# An antibody against a Paenibacillus spore coat protein

How do you hold a helical surface on which charged, small polar and greasy side chains sit side by side? Covering the greasy ones is rewarding, but every polar group buried along the way gives up its water and needs a new partner. That is the problem posed by our target, a spore coat protein from Paenibacillus, and our binder is an antibody Fv.

Target sequence: MNNHQMQPLSVKELEYISDSISNEDMQIKLCSAAAISSQTPAIQQACMQYVRIHEQHLQRLADSIRQHEALAPSHMQ

Starting design: VH: QVQLQQPGAELVKPGASVKLSCKASGYTFTDHRMHWVKQRPGRGLEWIGRIFPGDGSTKYNEKFKSKATLTVDKPSSTAYMQLSSLTSEDSAVYYCARQNVYLLISFAYWGQGTTLTVSS VL: QAVVTQESALTTSPGETVTLTCRSSTGAVTRFQLRNWVQEKPDHLFTGLIGGTSNRVPGVPARFSGSLIGDKAALTITGAQTEDEAIYFCALEYGLVSVFGGGTKLTVL

In silico complex, binder last:
């Protein structure tokens, strides 16, 4: 994959990413609570794996917002 | 400058409906979500819902889903909230507030609020 | 069902540093839940201050800063001014739903 400079995301795309961040954050909290409360090792392991996946996705979404902010300084308001 | 203009007051009778307006200026209306917030004296703030004027999509607080309907009129850059089946519990100050997605701020800019009085 | 809790009142003096907190009934506040600190001055004058944990709305004085401290969101006013006397609300997001705290009345004597 080539390192092409990303184009600024549209405001609609940023709003979608912001919503995705909120949903991922909630899923992480729900899955963490399920892992802590479960007495079944297979369920605990599945929940913790799900938490790790969502945390990675959440970080990528947050990075996208930061990267867009750097590319579109004219949208300060 | 971002400005959100709301009428200062509305007086309505129980059982009626009212449509509160929020006229936006100083930015591209279709680019930013608009939130609506209720304030009763001594009761703090309650989030009612939001609308994205670009595509009309909405999200509501479940408490208000059967009470409030959010719409926009793109040509006039005006957001609306209709409140139905009014009771004295609906008497409050209602604000519109614009989101800033670039800063992840939900209530960055506020209107001055409309005082709704529901009186028999 | 989430409840967002703030101190009901705090008193400070000009030049002092004061920290307001915002707690979630569901557990530790994450950096992605904190969407707003809002100031209410007399006559229903609302001003957005900070969101996204620490991002200031343009024009907000630098003495206002946001952070997470332990399990709570925090708003710190470094070098409080008399005009900072106001009610301060936090708003936390749970999924796509925003919930306001009860507000903290800050008195600056």
């Amino acid at each position: 994959m080539n390192n092409h400079q990303m184009q600024p995301l549209s405001v609609k795309e940023l709003e979608y990413i912001s919503d995705s961040i909120s949903n991922e954050d909630m899923q992480i909290k729900l899955c963490s609570a399920a892992a802590i409360s479960s007495q079944t090792p297979a369920i605990q392991q599945a929940c913790m794996q799900y938490v790790r996946i969502h945390e990675q996705h959440l970080q990528r979404l947050a990075d996208s917002i930061r990267q867009h902010e750097a590319l579109a300084p004219s949208h300060m308001q | 400058q971002v400005q959100l203009q709301q009428p200062g007051a509305e007086l309505v009778k129980p059982g009626a409906s009212v449509k509160l307006s929020c006229k936006a200026s100083g930015y591209t209306f279709t680019d930013h979500r608009m939130h609506w917030v209720k304030q009763r004296p001594g009761r703090g703030l309650e989030w009612i819902g939001r609308i994205f004027p670009g595509d009309g999509s909405t999200k509501y607080n479940e408490k208000f889903k059967s009470k409030a309907t959010l719409t926009v009129d793109k040509p006039s850059s005006t957001a609306y909230m209709q409140l139905s089946s009014l009771t004295s519990e609906d008497s409050a100050v209602y604000y519109c507030a614009r989101q800033n997605v670039y800063l992840l701020i939900s209530f960055a800019y506020w209107g001055q609020g409309t005082t709704l009085t529901v009186s028999s | 069902q989430a409840v967002v809790t703030q101190e009901s009142a705090l008193t400070t003096s000009p030049g002092e540093t004061v920290t307001l907190t915002c707690r979630s009934s569901t557990g530790a506040v994450t950096r992605f839940q904190l969407r707003n600190w809002v100031q209410e001055k007399p006559d229903h004058l609302f001003t957005g201050l900070i969101g996204g944990t620490s991002n200031r709305v343009p024009g907000v004085p630098a003495r206002f800063s946001g952070s997470l401290i332990g399990d709570k969101a925090a708003l710190t006013i470094t070098g409080a001014q008399t005009e900072d006397e106001a009610i301060y609300f936090c708003a936390l997001e749970y999924g796509l739903v925003s919930v306001f705290g009860g507000g903290t009345k800050l008195t600056v004597l």

All the structures and binding effects we discuss are computed, and none is a laboratory measurement. H: and L: mark the binder's heavy and light chains, numbered sequentially along each, and residues without a prefix belong to the target. Each step is compared with the working design, meaning the best so far.

## The target's tail and the patch around V11

We begin in the third heavy-chain loop with H:R98I and H:N100H. The arginine hydrogen-bonds to the backbone of Q77, the target's last residue, which the asparagine only grazes. The binder's predicted grip tightens, and this becomes the working design. Both new side chains lie against M76, joined by H:V2, H:Y27 and H:H32, while a few contacts elsewhere fade. Enclosing a greasy methionine probably outweighs the lost hydrogen bond, though we cannot divide the credit between the mutations.

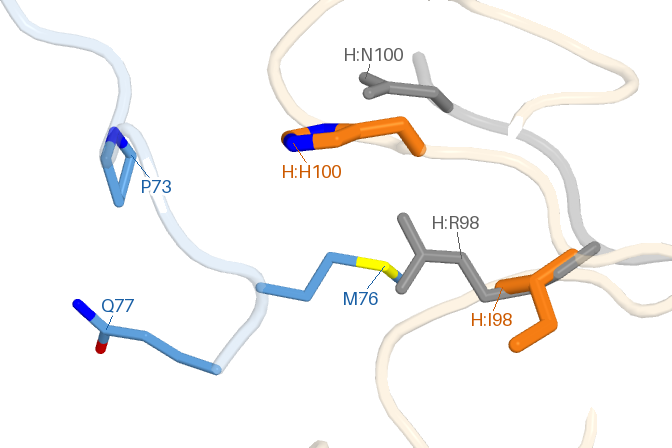
H:R98I and H:N100H beside target P73, M76 and Q77, with old side chains gray, new ones orange and target residues blue. In every panel, a dashed line is a polar contact in that particular model; the description keeps to bonds found in a majority of the models.

In the same loop, H:Y109F takes the hydroxyl off a ring resting on M76. Here the mutation lowers predicted binding, so the tyrosine stays. The phenylalanine still touches M76, while contacts shift elsewhere, with H:Y102 leaving P73 and L:T30 leaving K29. The local contacts do not explain the loss.

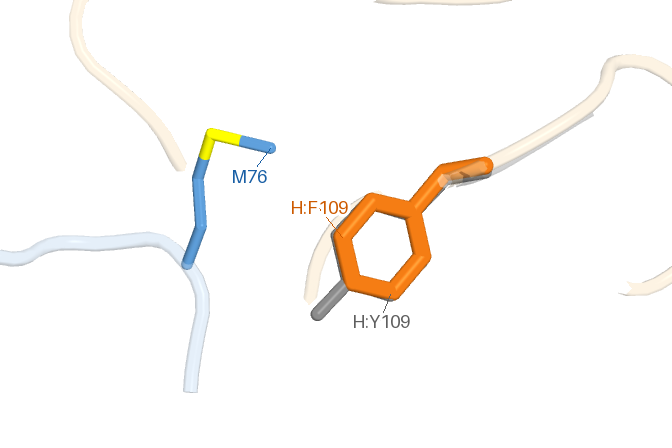
H:Y109F near target M76, with the old binder laid onto the new pose.

Next come H:D31V and L:P58Q. The aspartate, in the first heavy-chain loop, sits against V11, and the proline, in the second light-chain loop, just brushes S74. Under this pair, the modelled interface becomes weaker. The valine only skims V11, L14 and E15, and the glutamine skims M76 and Q77, so a firm contact seems to have been traded for marginal ones.

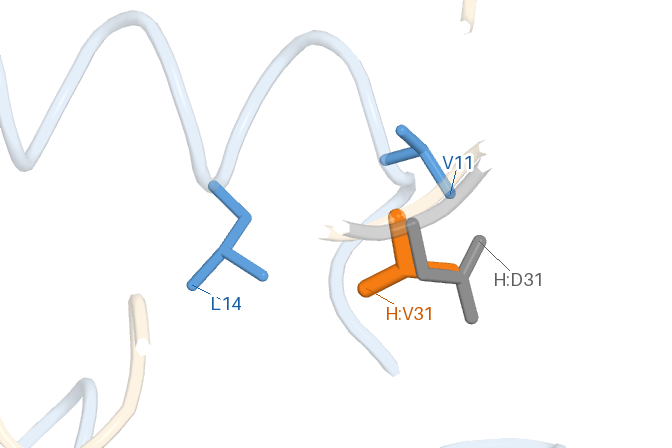
H:D31V near target V11 and L14, with the old binder laid onto the new pose.

Now take H:D31P with H:H100S, replacing the aspartate against V11 and the histidine against M76. Relative to the working design, predicted binding deteriorates sharply. No reliable pose emerges, so we have no new contacts to read. Proline may strain its loop, and serine may leave M76 poorly covered.

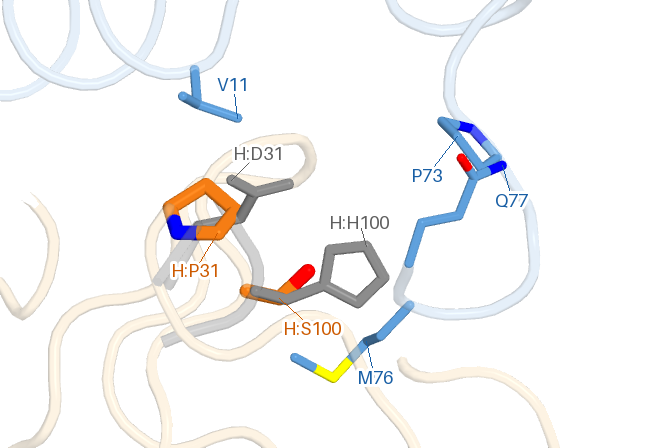
H:D31P and H:H100S near target V11, P73, M76 and Q77, with the variant laid onto the earlier design's pose.

H:D31I changes the same neighbor of V11, this time with L:L96S, whose leucine lies across D19 and N23 from the third light-chain loop. The outcome is a greatly destabilized complex in the prediction, again without a trustworthy pose. Every replacement of H:D31 so far has lost, which suggests the aspartate matters, but each came with a second mutation. We keep none of them.

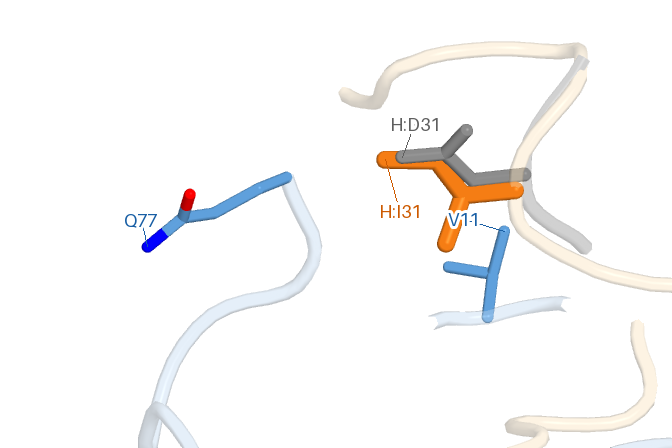
H:D31I near target V11 and Q77, with the variant laid onto the earlier design's pose.

## The light chain across the helices

In the first light-chain loop, the binder is altered by L:L34Y, where the leucine touches I21. Its predicted grip is thereby tightened, and we carry the tyrosine forward. The ring spreads over S18, I21 and S22 and hydrogen-bonds to S18, although L:E93 loses its hydrogen bond to S22. Small serines leave room on a helix, and a broad ring plausibly fills it.

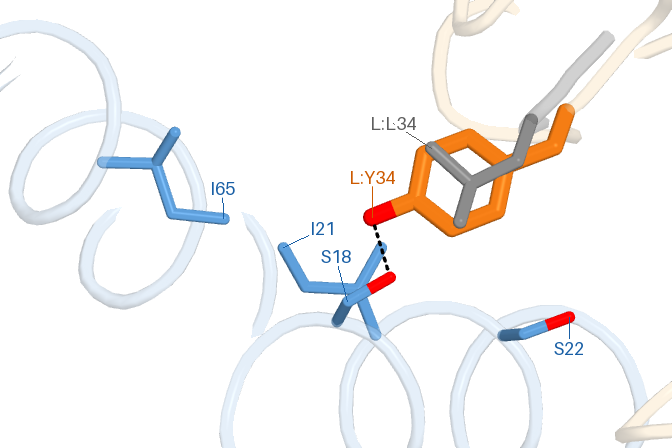
L:L34Y against target S18, I21, S22 and I65.

L:N55H, in the second light-chain loop, replaces an asparagine that hardly reaches E69. Here the mutation keeps predicted binding about steady, and we leave it behind. The histidine does hydrogen-bond to E69, but at the edge of an interface such a bond may be worth little more than the water it displaces.

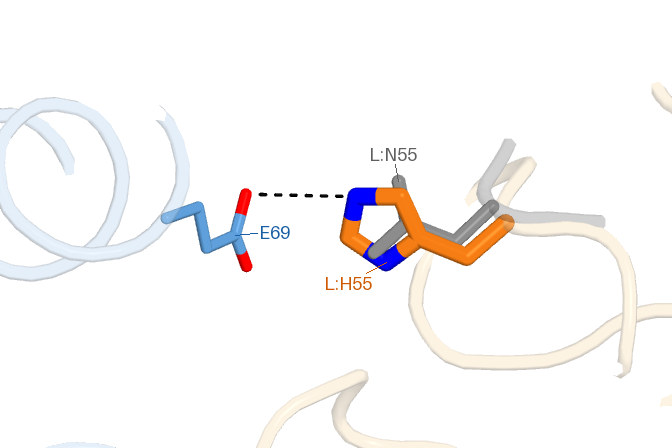
L:N55H beside target E69.

## Charged and nonpolar patches

Our next step combines H:R50H and H:Y102F. The arginine, in the second heavy-chain loop, forms a salt bridge with D19, and the tyrosine, in the third, nestles among V11, L14, A72 and P73. Under these mutations, the computed interface becomes weaker. The histidine finds no lasting partner, and the phenylalanine keeps V11 and L14 but exchanges A72 and P73 for H75. Either the lost charge pair or the shifted ring could be responsible.

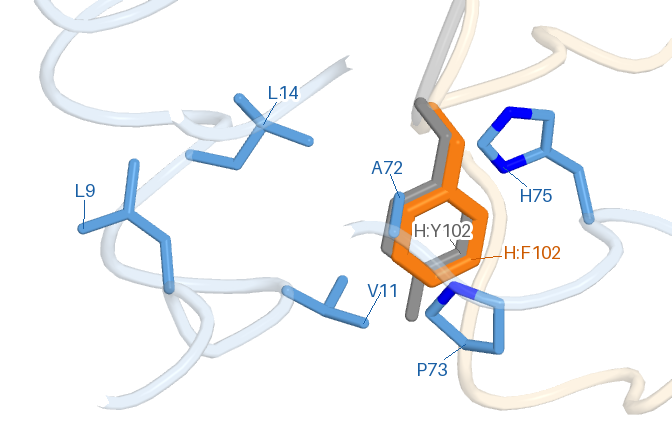
H:Y102F among target L9, V11, L14, A72, P73 and H75.

H:Y102K changes that same tyrosine, together with H:R33N in the first heavy-chain loop, whose arginine bridges to both E15 and D19. Against the working design, predicted binding deteriorates severely, and the binder cannot be placed with confidence. We have likely paid twice, taking a positive charge away from an acidic patch and putting one into a nonpolar patch.

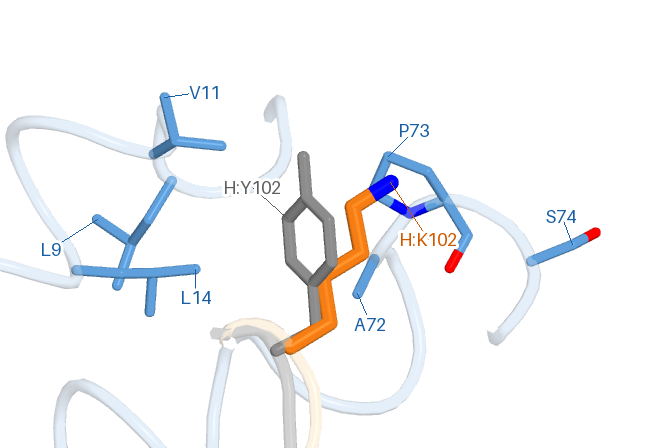
H:Y102K among target L9, V11, L14, A72, P73 and S74, with the variant laid onto the earlier design's pose.

H:Y27N and L:F32E replace a ring in the first loop of each chain, the tyrosine on M76 and the phenylalanine on L58, Q59 and A62. The result is a much less stable predicted complex. The pose shifts, and the asparagine, H:V2, H:H32 and H:Y109 all lack their hold on M76. The glutamate still meets L58 and A62, which offer nothing to its charge. Both patches appear to prefer nonpolar cover.

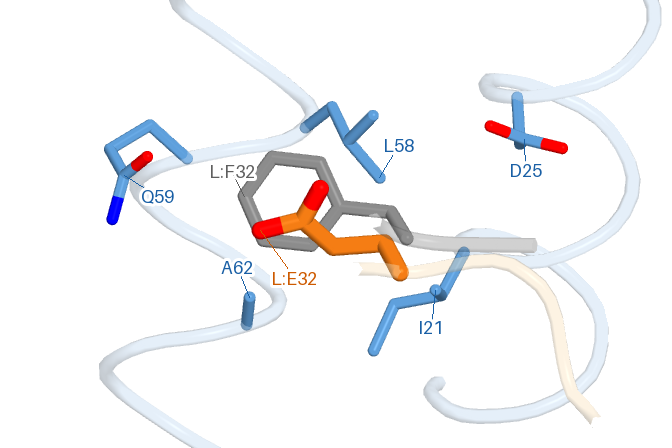
L:F32E near target I21, D25, L58, Q59 and A62.

## Around the helix from V11 to S22

We return to the ring that covers S18, I21 and S22 and hydrogen-bonds to S18, and make L:Y34S. The modelled grip loosens. Serine keeps no steady contact with the target, and neighboring contacts with S22 rearrange. Evidently a hydroxyl on so short a side chain cannot stand in for the tyrosine.

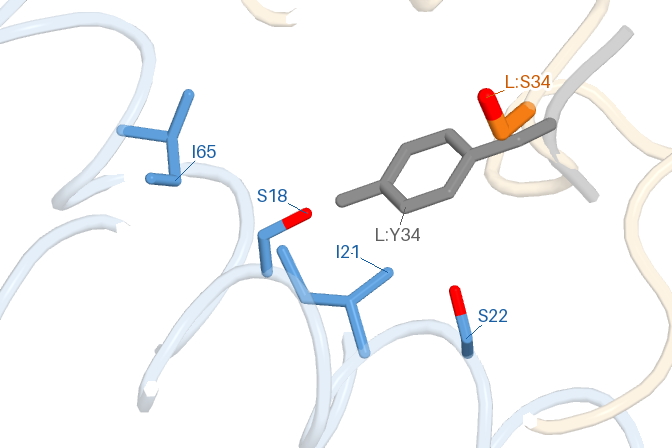
L:Y34S near target S18, I21, S22 and I65.

L:Y34F removes only that tyrosine's hydroxyl, and comes with L:L96M at the leucine over D19 and N23. Here the pair leaves predicted binding about level, and the working design stands. Phenylalanine covers the same residues without the bond to S18, and methionine takes over the leucine's contacts. Unless the mutations offset each other, the ring matters more than its hydroxyl.

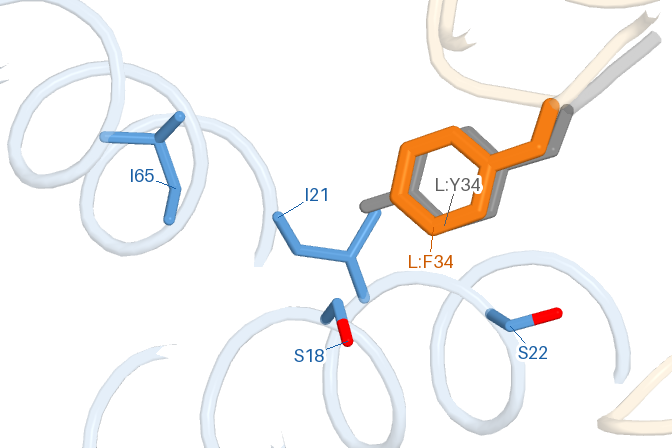
L:Y34F against target S18, I21, S22 and I65.

With H:R33W and L:Y34R, we replace the arginine bridging E15 and D19 and the ring over S18, I21 and S22. Under this exchange, the predicted interface becomes far weaker. Tryptophan touches E15 but cannot pair with its charge. The new arginine bonds to S18 and bridges to D19, but leaves I21 and S22 uncovered. That new bridge apparently cannot repay what is lost.

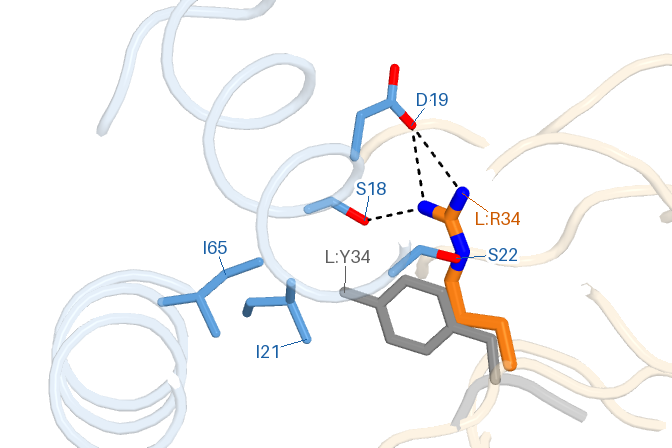
L:Y34R near target S18, D19, I21, S22 and I65.

Then we try H:V101F, at a third-loop valine resting on V11 and L14, with L:N55M, at the asparagine just within reach of E69. Compared with the working design, computed binding declines. The phenylalanine keeps the valine's contacts and adds E15, while the methionine holds nothing consistently. The ring may crowd the acidic residue, but the contacts give no clear cause.

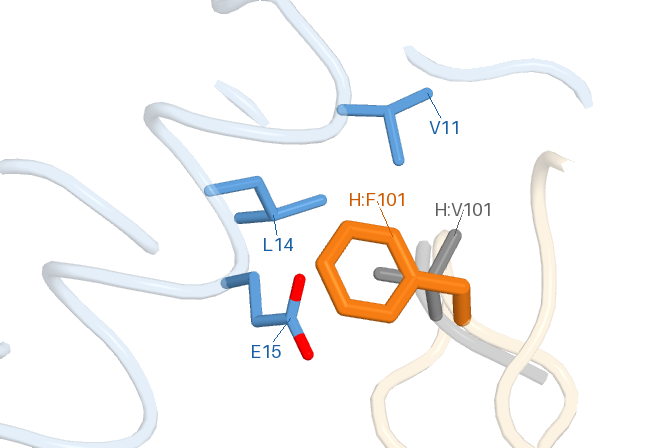
H:V101F against target V11, L14 and E15.

L:R31E and L:E93R reverse charges in the first and third light-chain loops, where the arginine hydrogen-bonds to Q59 and the glutamate leans on S22. Together they stabilize the predicted complex, and both enter the working design. L:E31 has no regular partner, whereas L:R93 keeps S22 and forms a salt bridge with D19. Meanwhile H:R50 lets go of D19, and L:Y34 loses its bond to S18. Turning a negative charge positive near D19 is a plausible reason for the gain, though neither mutation is tested alone.

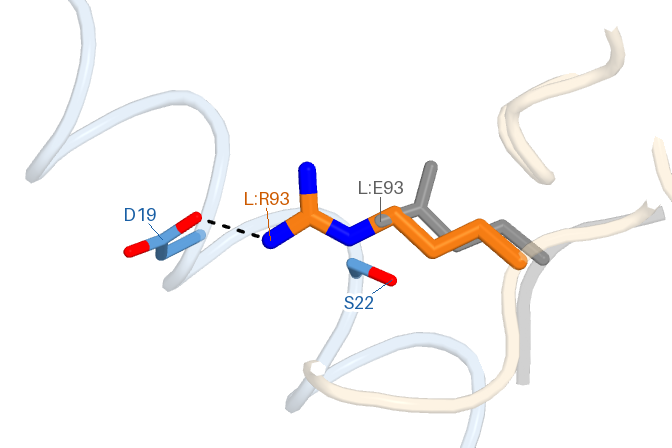
L:E93R beside target D19 and S22.

## The third loops of both chains

The binder is now altered by H:Y102V, at the ring among V11, L14, A72 and P73, and by L:L96F, at the leucine on D19 and N23. Its predicted grip slackens. The valine falls out of contact, and the phenylalanine only glances off N23. H:R50 regains D19, but that seems too little to offset the lost packing.

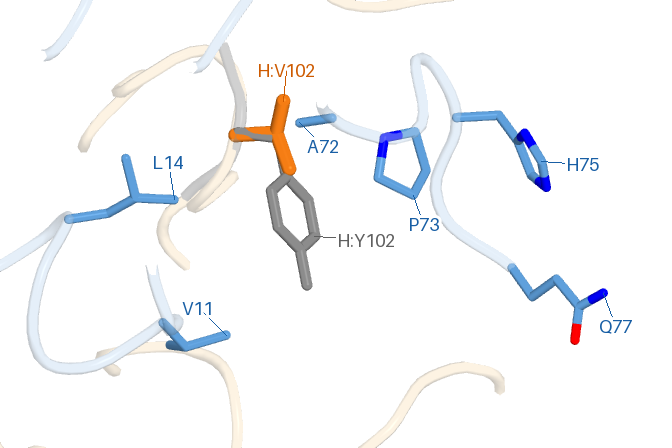
H:Y102V near target V11, L14, A72, P73, H75 and Q77.

H:Q99R replaces a glutamine hydrogen-bonded to E15, and L:A28E a first-loop alanine that scarcely meets K29. Here the mutations lower predicted binding. The arginine bridges to E15 and bonds to S18, while the glutamate remains at the fringe of K29. Elsewhere L:T30 loses K29 and L:Y34 loses S22. Since H:R33 already serves E15, another arginine may add more disruption than attraction.

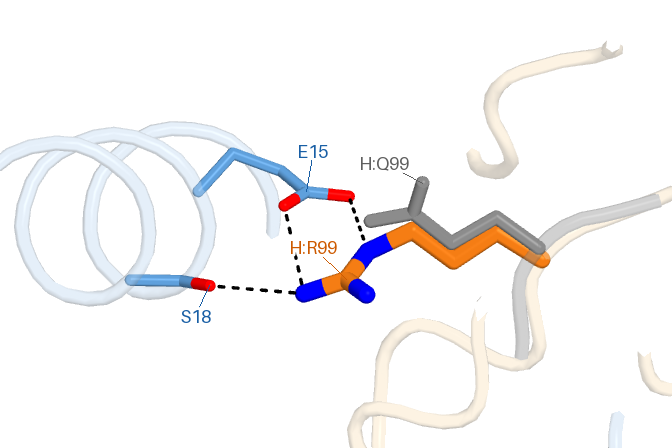
H:Q99R beside target E15 and S18.

H:L104F replaces a leucine in faint contact with S18 and I65, and L:Y34V the ring lying over S18, I21 and S22. Under this pair, the modelled interface weakens. The phenylalanine settles against L14 and I65, but the valine only grazes S22. As with serine, a short side chain at L:34 probably leaves a gap, which could mask any benefit from the phenylalanine.

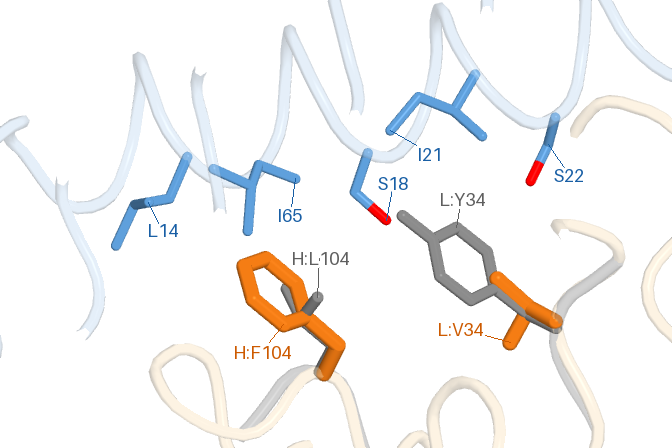
H:L104F and L:Y34V near target L14, S18, I21, S22 and I65.

## What this target wants

The best design carries H:R98I, H:N100H, L:R31E, L:L34Y and L:E93R. It is predicted to bind far better than the start, with a confidently modelled interface.

Final design: VH: QVQLQQPGAELVKPGASVKLSCKASGYTFTDHRMHWVKQRPGRGLEWIGRIFPGDGSTKYNEKFKSKATLTVDKPSSTAYMQLSSLTSEDSAVYYCAIQHVYLLISFAYWGQGTTLTVSS VL: QAVVTQESALTTSPGETVTLTCRSSTGAVTEFQYRNWVQEKPDHLFTGLIGGTSNRVPGVPARFSGSLIGDKAALTITGAQTEDEAIYFCALRYGLVSVFGGGTKLTVL

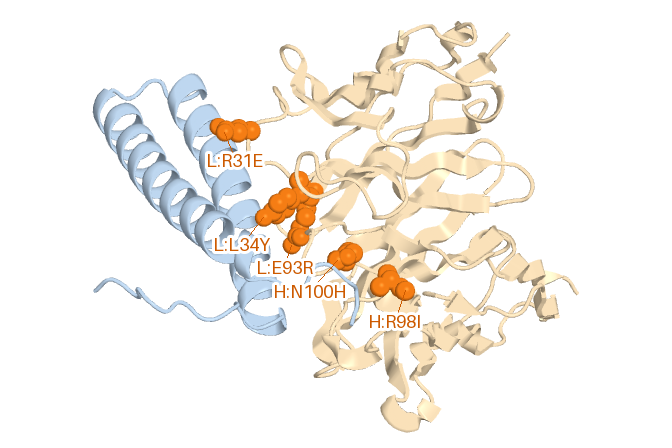
The whole final complex, with the target pale blue, the binder pale orange and side chains that differ from the start as orange spheres.

The predictions favor enclosing M76 with rings and nonpolar side chains, here H:V2, H:Y27, H:H32, H:H100 and H:Y109. They favor a compact valine at H:101 and tyrosine at H:102 over V11 and L14, an aromatic ring at L:34 across S18, I21 and S22, and phenylalanine at L:32 against L58 and A62.

For the acidic patch, they favor arginine at H:33, facing E15 and D19, and at L:93, facing D19, with neutral H:Q99 alongside. H:D55 pairs with K12 and L:T30 bonds to D25 and K29, though neither is varied here. H:D31 looks worth keeping, and L:96 appears to accept leucine or methionine.

Much of this rests on paired mutations, but the predictions argue against shrinking the contact rings, putting charges on nonpolar patches, and giving up established packing to gain a hydrogen bond or salt bridge.